# Reshaping a nanobody against a glyoxalase-family protein, round by round

The target is a glyoxalase/bleomycin resistance protein/dioxygenase from Pseudomonadota.

Target sequence: MAVQLNHTIVWSSDQTMSARFLAEILGRPAPTRFGHFDVVELDNGVSLDFADAKGSIHPQHYAFLISDADFDAVLSRIRERGLEYWADPMRHRPGEINHNNGGRGVYFPDPDGHFLEVITRPYGSSAAEPVASG

Starting nanobody, numbered straight along the chain: QVQLQESGGGLVQAGGSLRLSCAASGTTVSNNAMGWYRQAPGKEREFVAAIILEDEISYADSVKGRFTISRDNAKNTVYLQMNSLKPEDTAVYYCAVLTDDPETGARRFYWGQGTQVTVSS

The two are predicted to dock like this:
Amino acid sequence: MAVQLNHTIVWSSDQTMSARFLAEILGRPAPTRFGHFDVVELDNGVSLDFADAKGSIHPQHYAFLISDADFDAVLSRIRERGLEYWADPMRHRPGEINHNNGGRGVYFPDPDGHFLEVITRPYGSSAAEPVASG
Amino acid sequence: QVQLQESGGGLVQAGGSLRLSCAASGTTVSNNAMGWYRQAPGKEREFVAAIILEDEISYADSVKGRFTISRDNAKNTVYLQMNSLKPEDTAVYYCAVLTDDPETGARRFYWGQGTQVTVSS
């Protein structure tokens, strides 16, 4: 038996806007309203359930594994929206992407300051990952 | 396999009533959140009604007081009773469930094929 993340809530100041923002950046279908949530489905069977917060929103980090082919489109949409983005989580390398683990990665904010990341290769999960790249 | 089959659509005059049914297989309606959605030509699919665990029910503002969602656990079926129908209710109506895929465990929406409701003035 394996433990798997099934879903999580993303707190937002405007759940419709925030869910649509993420879906558009990632190239996902429009969010589906269900009950009190706007739901963004991911390809690995996890959903992000966006809900309006009643108080302050504490920023969280969400990382998404995407194909290398999709990375250019995602980065283009980040740039088109005029979003600031960084190669690193400490924001020391603005306007840059990284090439960690032999792939590509980038960090950027959602409308409420959640710190988002897309990567094209998972850390430590590929037997073919070259040692010399690190 | 999770499958949903809508029925009960048709042509009705404004002010009339219809009852939509959604028969489920491969999942149980008593254990899952079930919902109705509709899509008019040229518009995005919109939420209509949902029945959630412990029978918490929600409706879109545009249908409150006119539509009633319910379920019959013995028949594994969800219903949408639509009263006081208006021409703006004309749409394809879809049943949906948000549940775990029985083979993979993935959380996703399963949709029926839709049933047409046409309200004439």

Every structure and binding outcome below was computed; none was measured in a lab.

## 1. Isoleucine 52 to leucine, aspartate 100 to threonine

The starting nanobody is the first working design, the one each round's swaps are made on. Its Ile52, in CDR2, packs against the target's Gly35. Its Asp100, in CDR3, hydrogen-bonds to the target's Asn6.

With both swaps in place, the predicted hold of the binder on the target tightens, and they are carried forward. Leu52 still packs on Gly35 and Thr100 still bonds to Asn6. The contacts look the same before and after, so they don't explain the gain.

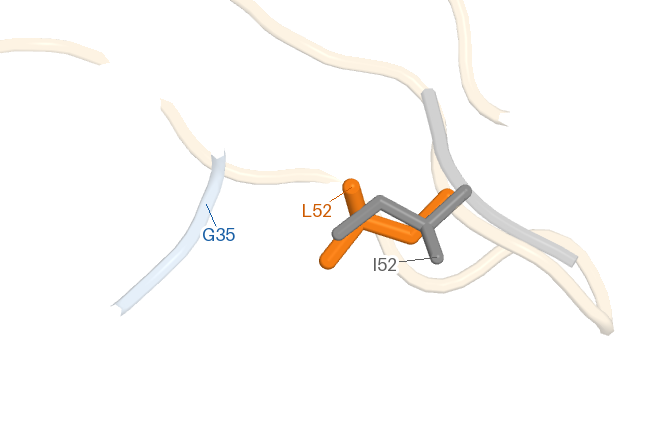
Isoleucine 52 to leucine beside the target's Gly35, with the old side chain in gray, the new one in orange and the target in blue. These views use one predicted model apiece and draw its polar contacts as dashes; the description keeps to bonds found in a majority of the models.

## 2. Leucine 52 to arginine, leucine 98 to tryptophan, arginine 107 to lysine

Leu52 packs on Gly35, and Leu98, in CDR3, packs on the target's Phe34. Arg107, also in CDR3, does much more: it packs on Asn6 and His7, hydrogen-bonds to Ser47, forms a salt bridge with Asp49, and shares a backbone-to-backbone hydrogen bond with Gly45.

Binder with these three swaps: a far weaker predicted hit than the working design, which stays as it was. The model finds no placement it can trust, so there are no new contacts to read. Lysine keeps arginine's positive charge but has fewer groups for hydrogen bonding, which may matter here, though the other two swaps could be just as responsible.

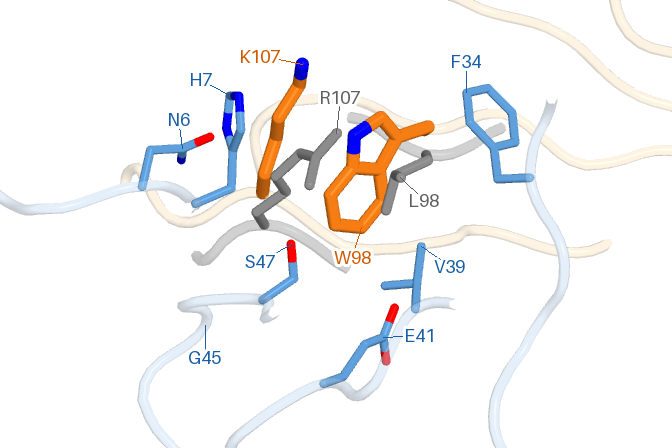
Arginine 107 to lysine and leucine 98 to tryptophan, with target residues including Asn6, His7, Phe34 and Ser47.

## 3. Glutamate 56 to aspartate

Glu56, in CDR2, hydrogen-bonds to the target's His36. Aspartate carries the same charge on a side chain one carbon shorter.

Variant glutamate 56 to aspartate, predicted affinity versus the working design: about the same. The swap is not kept. Asp56 only grazes His36, probably because it is shorter. Since the prediction hardly moves, that hydrogen bond may contribute little.

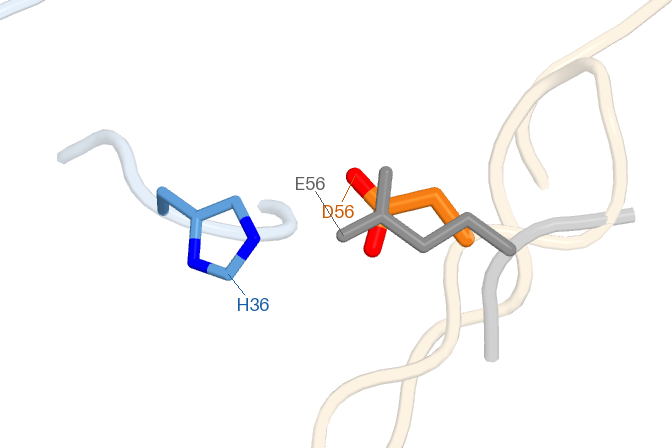
Glutamate 56 to aspartate, drawn with the target's His36.

## 4. Glutamate 56 to lysine, leucine 98 to isoleucine, phenylalanine 109 to tryptophan

Glu56 bonds to His36 and Leu98 packs on Phe34. Phe109, in CDR3, packs on the target's Thr32, Phe34, Val39 and Glu41, while its backbone hydrogen-bonds to Glu41.

Together these swaps are predicted to render the binder far less sticky toward the target, and none is kept. No dependable pose comes out of the modelling. Tryptophan is bulkier than phenylalanine and may not fit among so many neighbors, but the three swaps can't be separated.

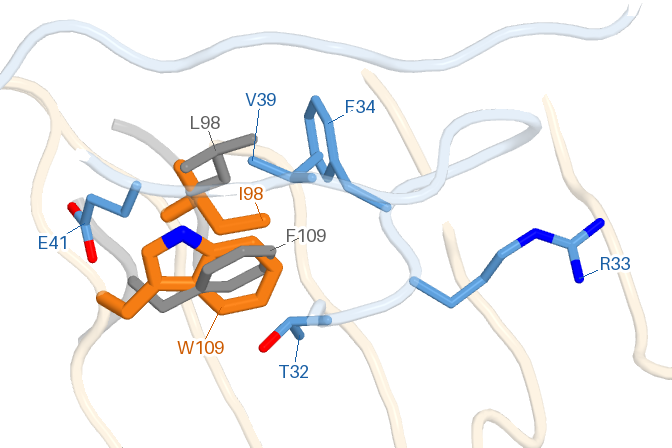
Phenylalanine 109 to tryptophan and leucine 98 to isoleucine, near the target's Thr32, Arg33, Phe34, Val39 and Glu41.

## 5. Threonine 104 to leucine, glycine 105 to lysine

Both positions are in CDR3 and touch the target only lightly: Thr104 meets Gln4, and Gly105 brushes Gln4, Asn6 and Gly45.

It is this pair whose computed consequences for binding are reported here: binding worsens, and the working design stands. Leu104 has no lasting contact with the target, and Lys105 keeps only a light touch on Gln4. Leu98 meanwhile gains packing on Val39. These small shifts don't clearly account for the drop.

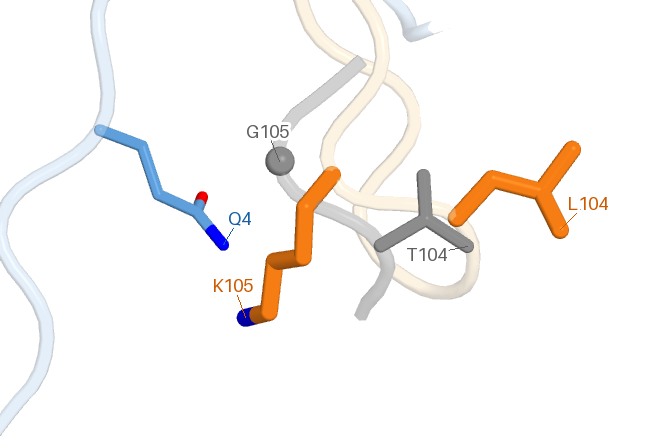
Glycine 105 to lysine and threonine 104 to leucine, beside the target's Gln4.

## 6. Alanine 33 to asparagine, alanine 106 to proline, phenylalanine 109 to tyrosine

Ala33, in CDR1, packs on Phe34. Ala106, in CDR3, lightly touches Gly45. Phe109 holds the same broad set of contacts as before, and tyrosine would add just a hydroxyl group to its ring.

With these three swaps, the predicted hold of the binder loosens greatly, so none is carried forward. The modelled complex is too uncertain to read. Proline's rigidity in the loop is one possible cause, but nothing here isolates it.

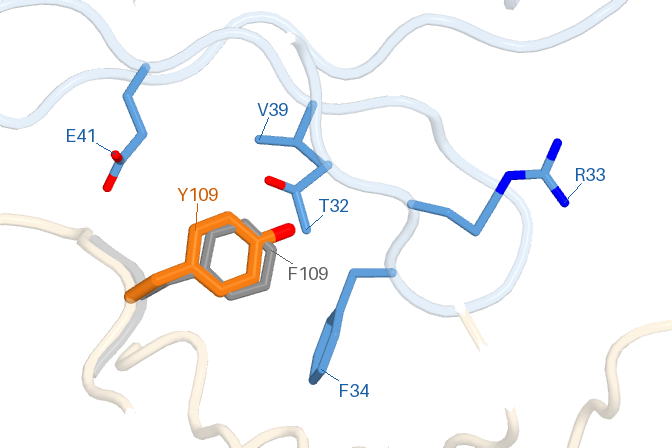
Phenylalanine 109 to tyrosine, with the target's Thr32, Arg33, Phe34, Val39 and Glu41.

## 7. Asparagine 32 to glutamate, alanine 33 to glycine, isoleucine 57 to leucine

Only one of these residues has a real contact: Ala33, packed on Phe34. Asn32, its CDR1 neighbor, and Ile57, in CDR2, have no steady contact with the target.

Binder with these three swaps: a stronger predicted hit than the working design, and all three are carried forward. Glu32 and Leu57 still make no steady contact, and Gly33, with no side chain to pack, only skims Phe34. Direct contacts therefore don't explain the gain.

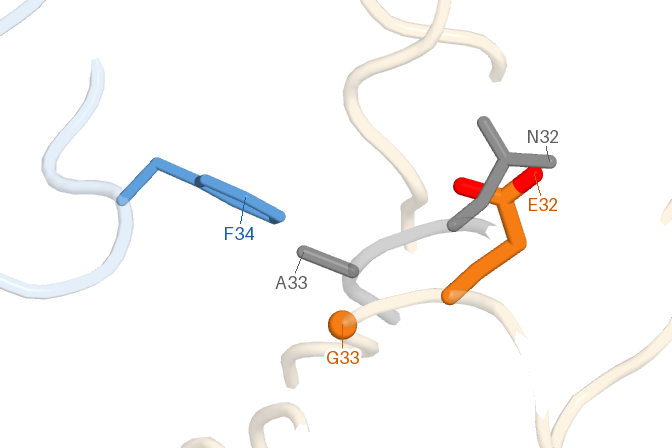
Alanine 33 to glycine and asparagine 32 to glutamate, near the target's Phe34.

## 8. Leucine 52 to arginine, glycine 105 to tryptophan, arginine 108 to lysine

Leu52 packs on Gly35. Gly105 now makes a backbone hydrogen bond to Asn6, and Arg108, in CDR3, lightly touches Glu41.

Variant with all three swaps, predicted affinity versus the working design: far lower. The working design is unchanged. The model can't settle on a pose. Tryptophan puts a great deal of bulk where glycine had none, which may be part of the trouble, as may the new charge at 52.

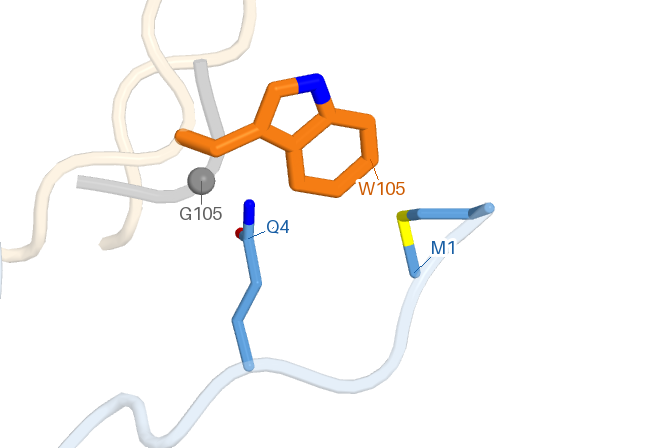
Glycine 105 to tryptophan, drawn with the target's Met1 and Gln4.

## 9. Leucine 52 to isoleucine, phenylalanine 109 to lysine

The first swap returns position 52, packed on Gly35, to its starting residue. The second replaces the aromatic ring that packs on Thr32, Phe34, Val39 and Glu41 with a charged chain.

The pair is predicted to render the binder far less sticky toward the target, and neither swap is kept. Again no reliable pose emerges. The starting design was modelled well with Ile52, so the likelier culprit is a charged lysine replacing a greasy ring, although the two were not tried apart.

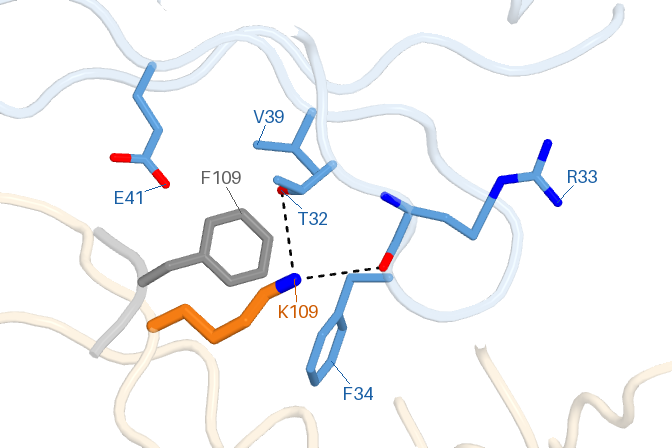
Phenylalanine 109 to lysine, among the target's Thr32, Arg33, Phe34, Val39 and Glu41.

## 10. Leucine 52 to phenylalanine, arginine 107 to glycine

Leu52 packs on Gly35, and Arg107 still has its full set of partners: Asn6, His7, Gly45, Ser47 and Asp49.

It is this pair whose computed consequences for binding are reported here: binding worsens greatly, and the working design stays. The pose can't be trusted. Glycine has no side chain to offer Ser47 or Asp49, a plausible reason for the loss, with phenylalanine 52 an unresolved second suspect.

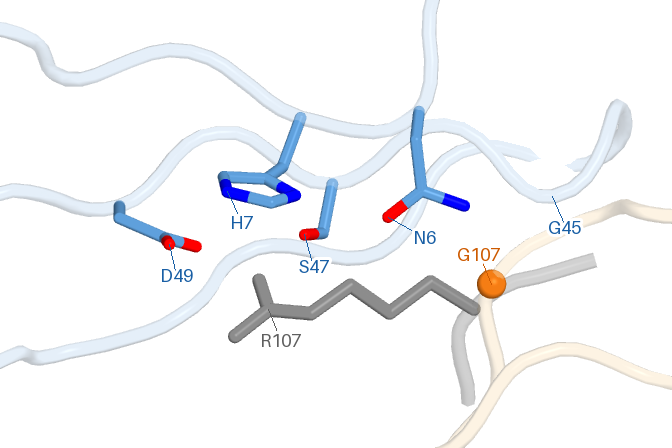
Arginine 107 to glycine, with the target's Asn6, His7, Gly45, Ser47 and Asp49.

## 11. Asparagine 31 to isoleucine

Asn31, in CDR1, has no steady contact with the target.

With isoleucine 31, the predicted hold of the binder tightens, and the swap is carried forward. Ile31 makes no steady contact either, but others shift. Thr104 gains a backbone hydrogen bond to Gln4, and Arg108's side chain gains one to the backbone of Asp43. Leu52 no longer packs on Gly35, and Gly105 loses its backbone bond to Asn6. The effect seems to be indirect, and its route is unclear.

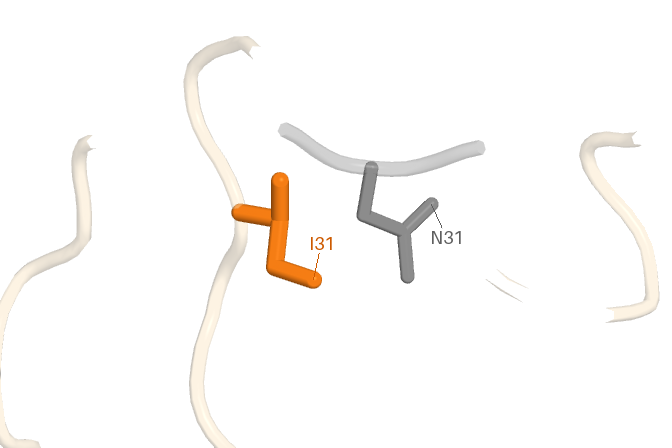
Asparagine 31 to isoleucine, with the old binder laid onto the new pose and no target residue close enough to be drawn.

## 12. Methionine 34 to alanine, glutamate 54 to glycine, aspartate 55 to glycine

Met34, in CDR1, barely reaches Phe34 of the target. Glu54 and Asp55, in CDR2, have no steady contact.

Binder with these three swaps: a stronger predicted hit than the working design, and all are carried forward. Ala34 still just grazes the target's Phe34, and the two glycines touch nothing steadily. Two negative charges are gone, but the contacts don't show why that, or the smaller residue at 34, would help.

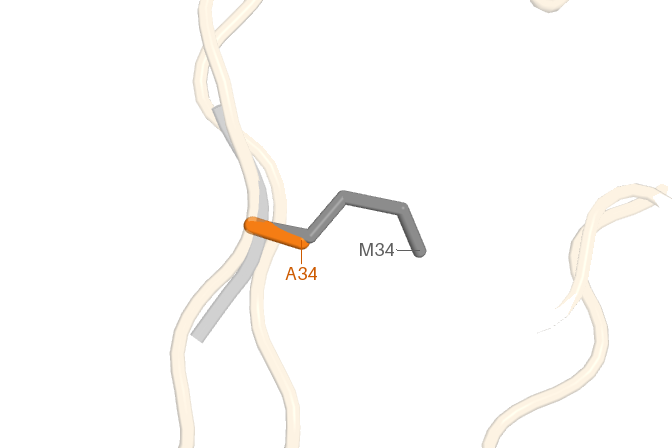
Methionine 34 to alanine, with no target residue close enough to be drawn.

## 13. Alanine 34 to serine, serine 58 to threonine, arginine 107 to proline

Ala34 skims the target's Phe34, and Ser58, in CDR2, skims Gly35. Arg107 has its usual packing, hydrogen bonds and salt bridge.

Variant with these three swaps, predicted affinity versus the working design: far lower. None is kept, and no pose is firm enough to interpret. Proline can't supply arginine's charge, so losing the salt bridge to Asp49 is a reasonable suspicion. The two milder swaps remain untested alone.

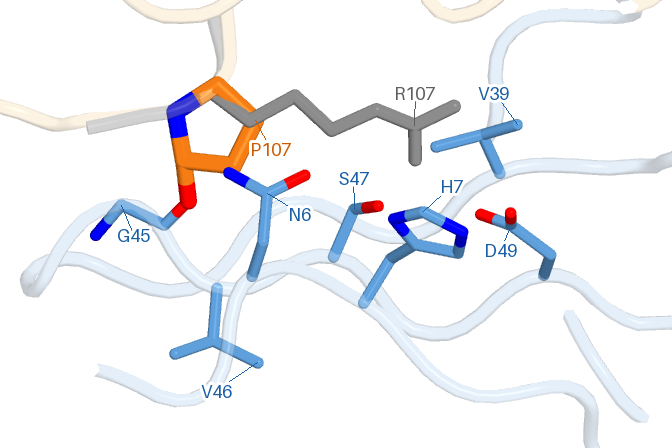
Arginine 107 to proline, with target residues including Asn6, His7, Gly45, Ser47 and Asp49.

## 14. Glutamate 32 to proline, glycine 105 to serine, arginine 108 to tyrosine

Glu32 now lightly touches Asn6 and Phe34, and Gly105 grazes Gln4, Asn6 and Gly45. Arg108's side chain hydrogen-bonds to the backbone of Leu42 and Asp43.

The trio is predicted to render the binder far less sticky toward the target, and the working design stays. The modelling gives no clear placement. Tyrosine lacks arginine's charge and much of its hydrogen-bonding capacity, which may hurt, but proline 32 and serine 105 could too.

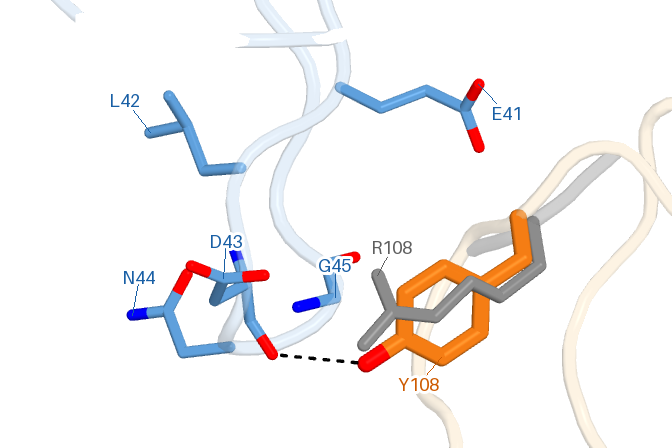
Arginine 108 to tyrosine, near the target's Glu41, Leu42, Asp43, Asn44 and Gly45.

## 15. Arginine 107 to threonine, arginine 108 to lysine, phenylalanine 109 to leucine

This round changes three neighbors at once: Arg107 with its salt bridge to Asp49, Arg108 with its bonds to the backbone of Leu42 and Asp43, and Phe109 with its broad packing around Phe34.

It is this trio whose computed consequences for binding are reported here: binding worsens greatly, and nothing is carried forward. No convincing pose is found. Threonine is short and uncharged, so it probably can't replace Arg107, but the round can't divide the blame.

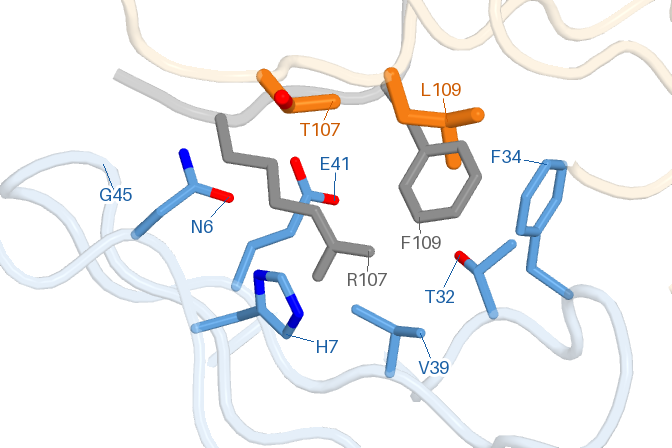
Arginine 107 to threonine and phenylalanine 109 to leucine, the variant laid onto the earlier design's pose, with target residues including Asn6, His7, Phe34 and Glu41.

## 16. Leucine 98 to valine

Leu98 packs on Phe34, and valine is a slightly smaller greasy residue.

With valine 98, the predicted hold of the binder loosens, and the working design keeps its leucine. Val98 still packs on Phe34, but Arg108 loses its hydrogen bond to the backbone of Leu42. Valine's smaller size may fill the space less well. This swap was made alone, so the loss belongs to it.

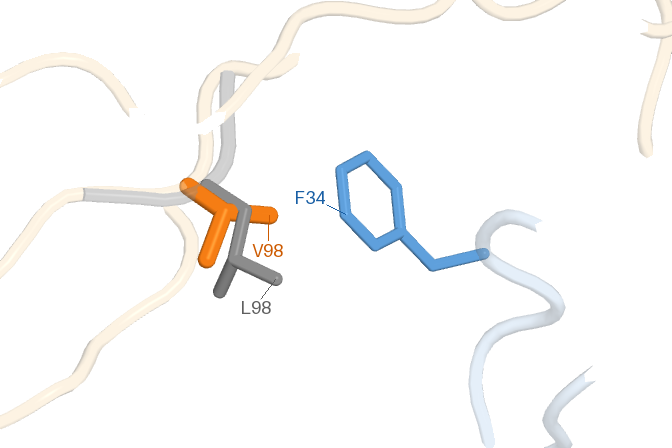
Leucine 98 to valine, against the target's Phe34.

## 17. Leucine 52 to glutamine, leucine 98 to lysine, glycine 105 to tyrosine

Leu52 and Leu98 now both pack on Phe34, while Gly105 lightly touches Gln4, Asn6 and Gly45.

Binder with these three swaps: a far weaker predicted hit than the working design, which stays. This time the pose is readable. Gln52 and Lys98 still pack on Phe34, and Tyr105 packs on Met1 with a backbone hydrogen bond to Asn6. Ala50 gains packing on Phe34, and Arg107 gains a hydrogen bond to His7. Gone are the hydrogen bonds from Glu56 to His36, Thr100 to Asn6 and the Thr104 backbone to Gln4. Polar or charged side chains probably suit Phe34 less well than leucine does.

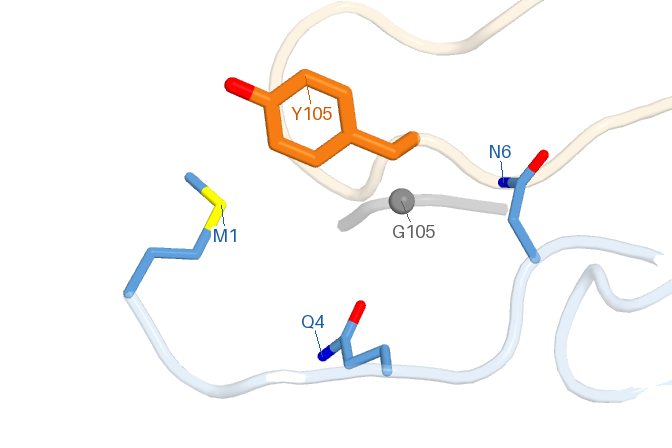
Glycine 105 to tyrosine, with the target's Met1, Gln4 and Asn6.

## 18. Glycine 105 to threonine, arginine 108 to lysine, phenylalanine 109 to leucine

Gly105 has only light contacts, Arg108 bonds to the backbone of Leu42 and Asp43, and Phe109 packs on Thr32, Phe34, Val39 and Glu41.

Variant with these three swaps, predicted affinity versus the working design: far lower. None is kept. Thr105 gains packing on Met1 and a hydrogen bond to Gln4, but Lys108 merely packs on Glu41. Leu109 keeps its backbone bond to Glu41 and its packing on Thr32 and Phe34, yet no longer packs on Val39 or Glu41. Elsewhere, Glu44 loses its salt bridge with Arg20, Phe47 its packing on Arg33, and Thr104 its backbone bond to Gln4. Leucine, smaller and without a ring, probably covers less of the target than phenylalanine.

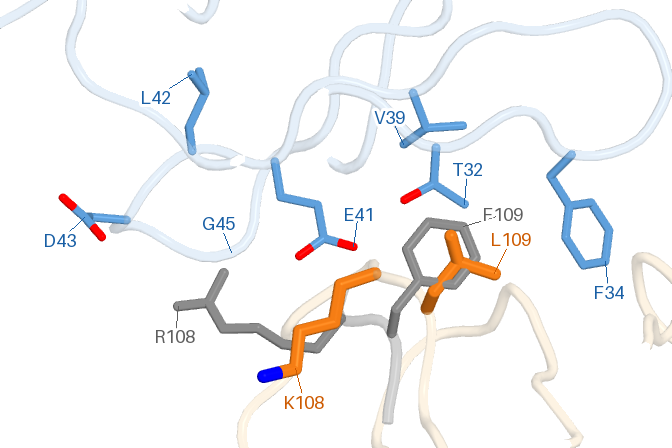
Phenylalanine 109 to leucine and arginine 108 to lysine, with target residues including Phe34, Val39, Glu41, Leu42 and Asp43.

## The design that comes out ahead

The best design is the one formed in round 12. It carries the swaps from rounds 1, 7, 11 and 12, and is predicted to bind far better than the starting nanobody.

Final sequence: QVQLQESGGGLVQAGGSLRLSCAASGTTVSIEGAGWYRQAPGKEREFVAAILLGGELSYADSVKGRFTISRDNAKNTVYLQMNSLKPEDTAVYYCAVLTTDPETGARRFYWGQGTQVTVSS

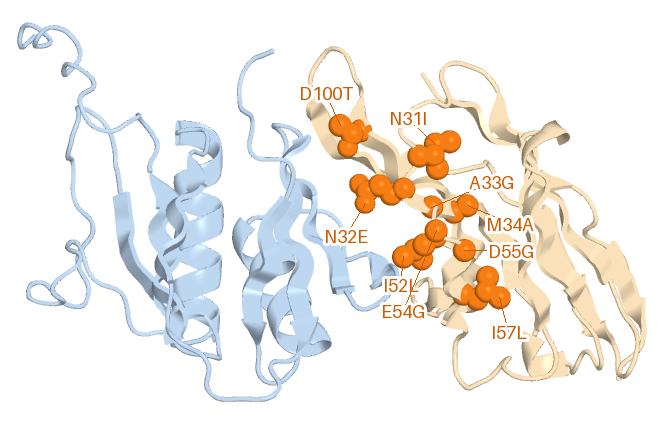
The whole final complex, with the target in pale blue, the binder in pale orange and the side chains that differ from the start as orange spheres.

## What this target wants from a binder

The predictions favor a greasy patch over the target's Phe34. Leucine is the best residue tried at binder position 98: valine alone is worse, and tryptophan, isoleucine and lysine appear only in losing combinations. Leucine also serves well at 52, though its replacements were never tested alone.

At 109, the predictions favor phenylalanine, whose ring reaches Thr32, Phe34, Val39 and Glu41. Tryptophan, tyrosine, lysine and leucine all come with large predicted losses, always alongside other swaps.

Next to it, arginine looks best at 107, where it meets Asn6, His7, Ser47 and Asp49. Lysine, glycine, proline and threonine all fare far worse, again in company. Arginine at 108, reaching the backbone of Leu42 and Asp43, is also worth keeping, with the same doubt. Glycine at 105 is the safer choice, since every larger residue tried there sits in a losing combination.

The framework contacts remain in the final design and were never varied: Tyr37 and Trp111 on Thr32, Phe47 on Arg33, and Glu44 paired with Arg20. Position 56 is more forgiving, as aspartate does about as well as glutamate.

The predicted gains come mostly from residues with little or no contact with the target, in CDR1 and CDR2. So the predictions favor holding the CDR3 core steady, avoiding charge against Phe34 and bulk at 105, and exploring the edges of the interface.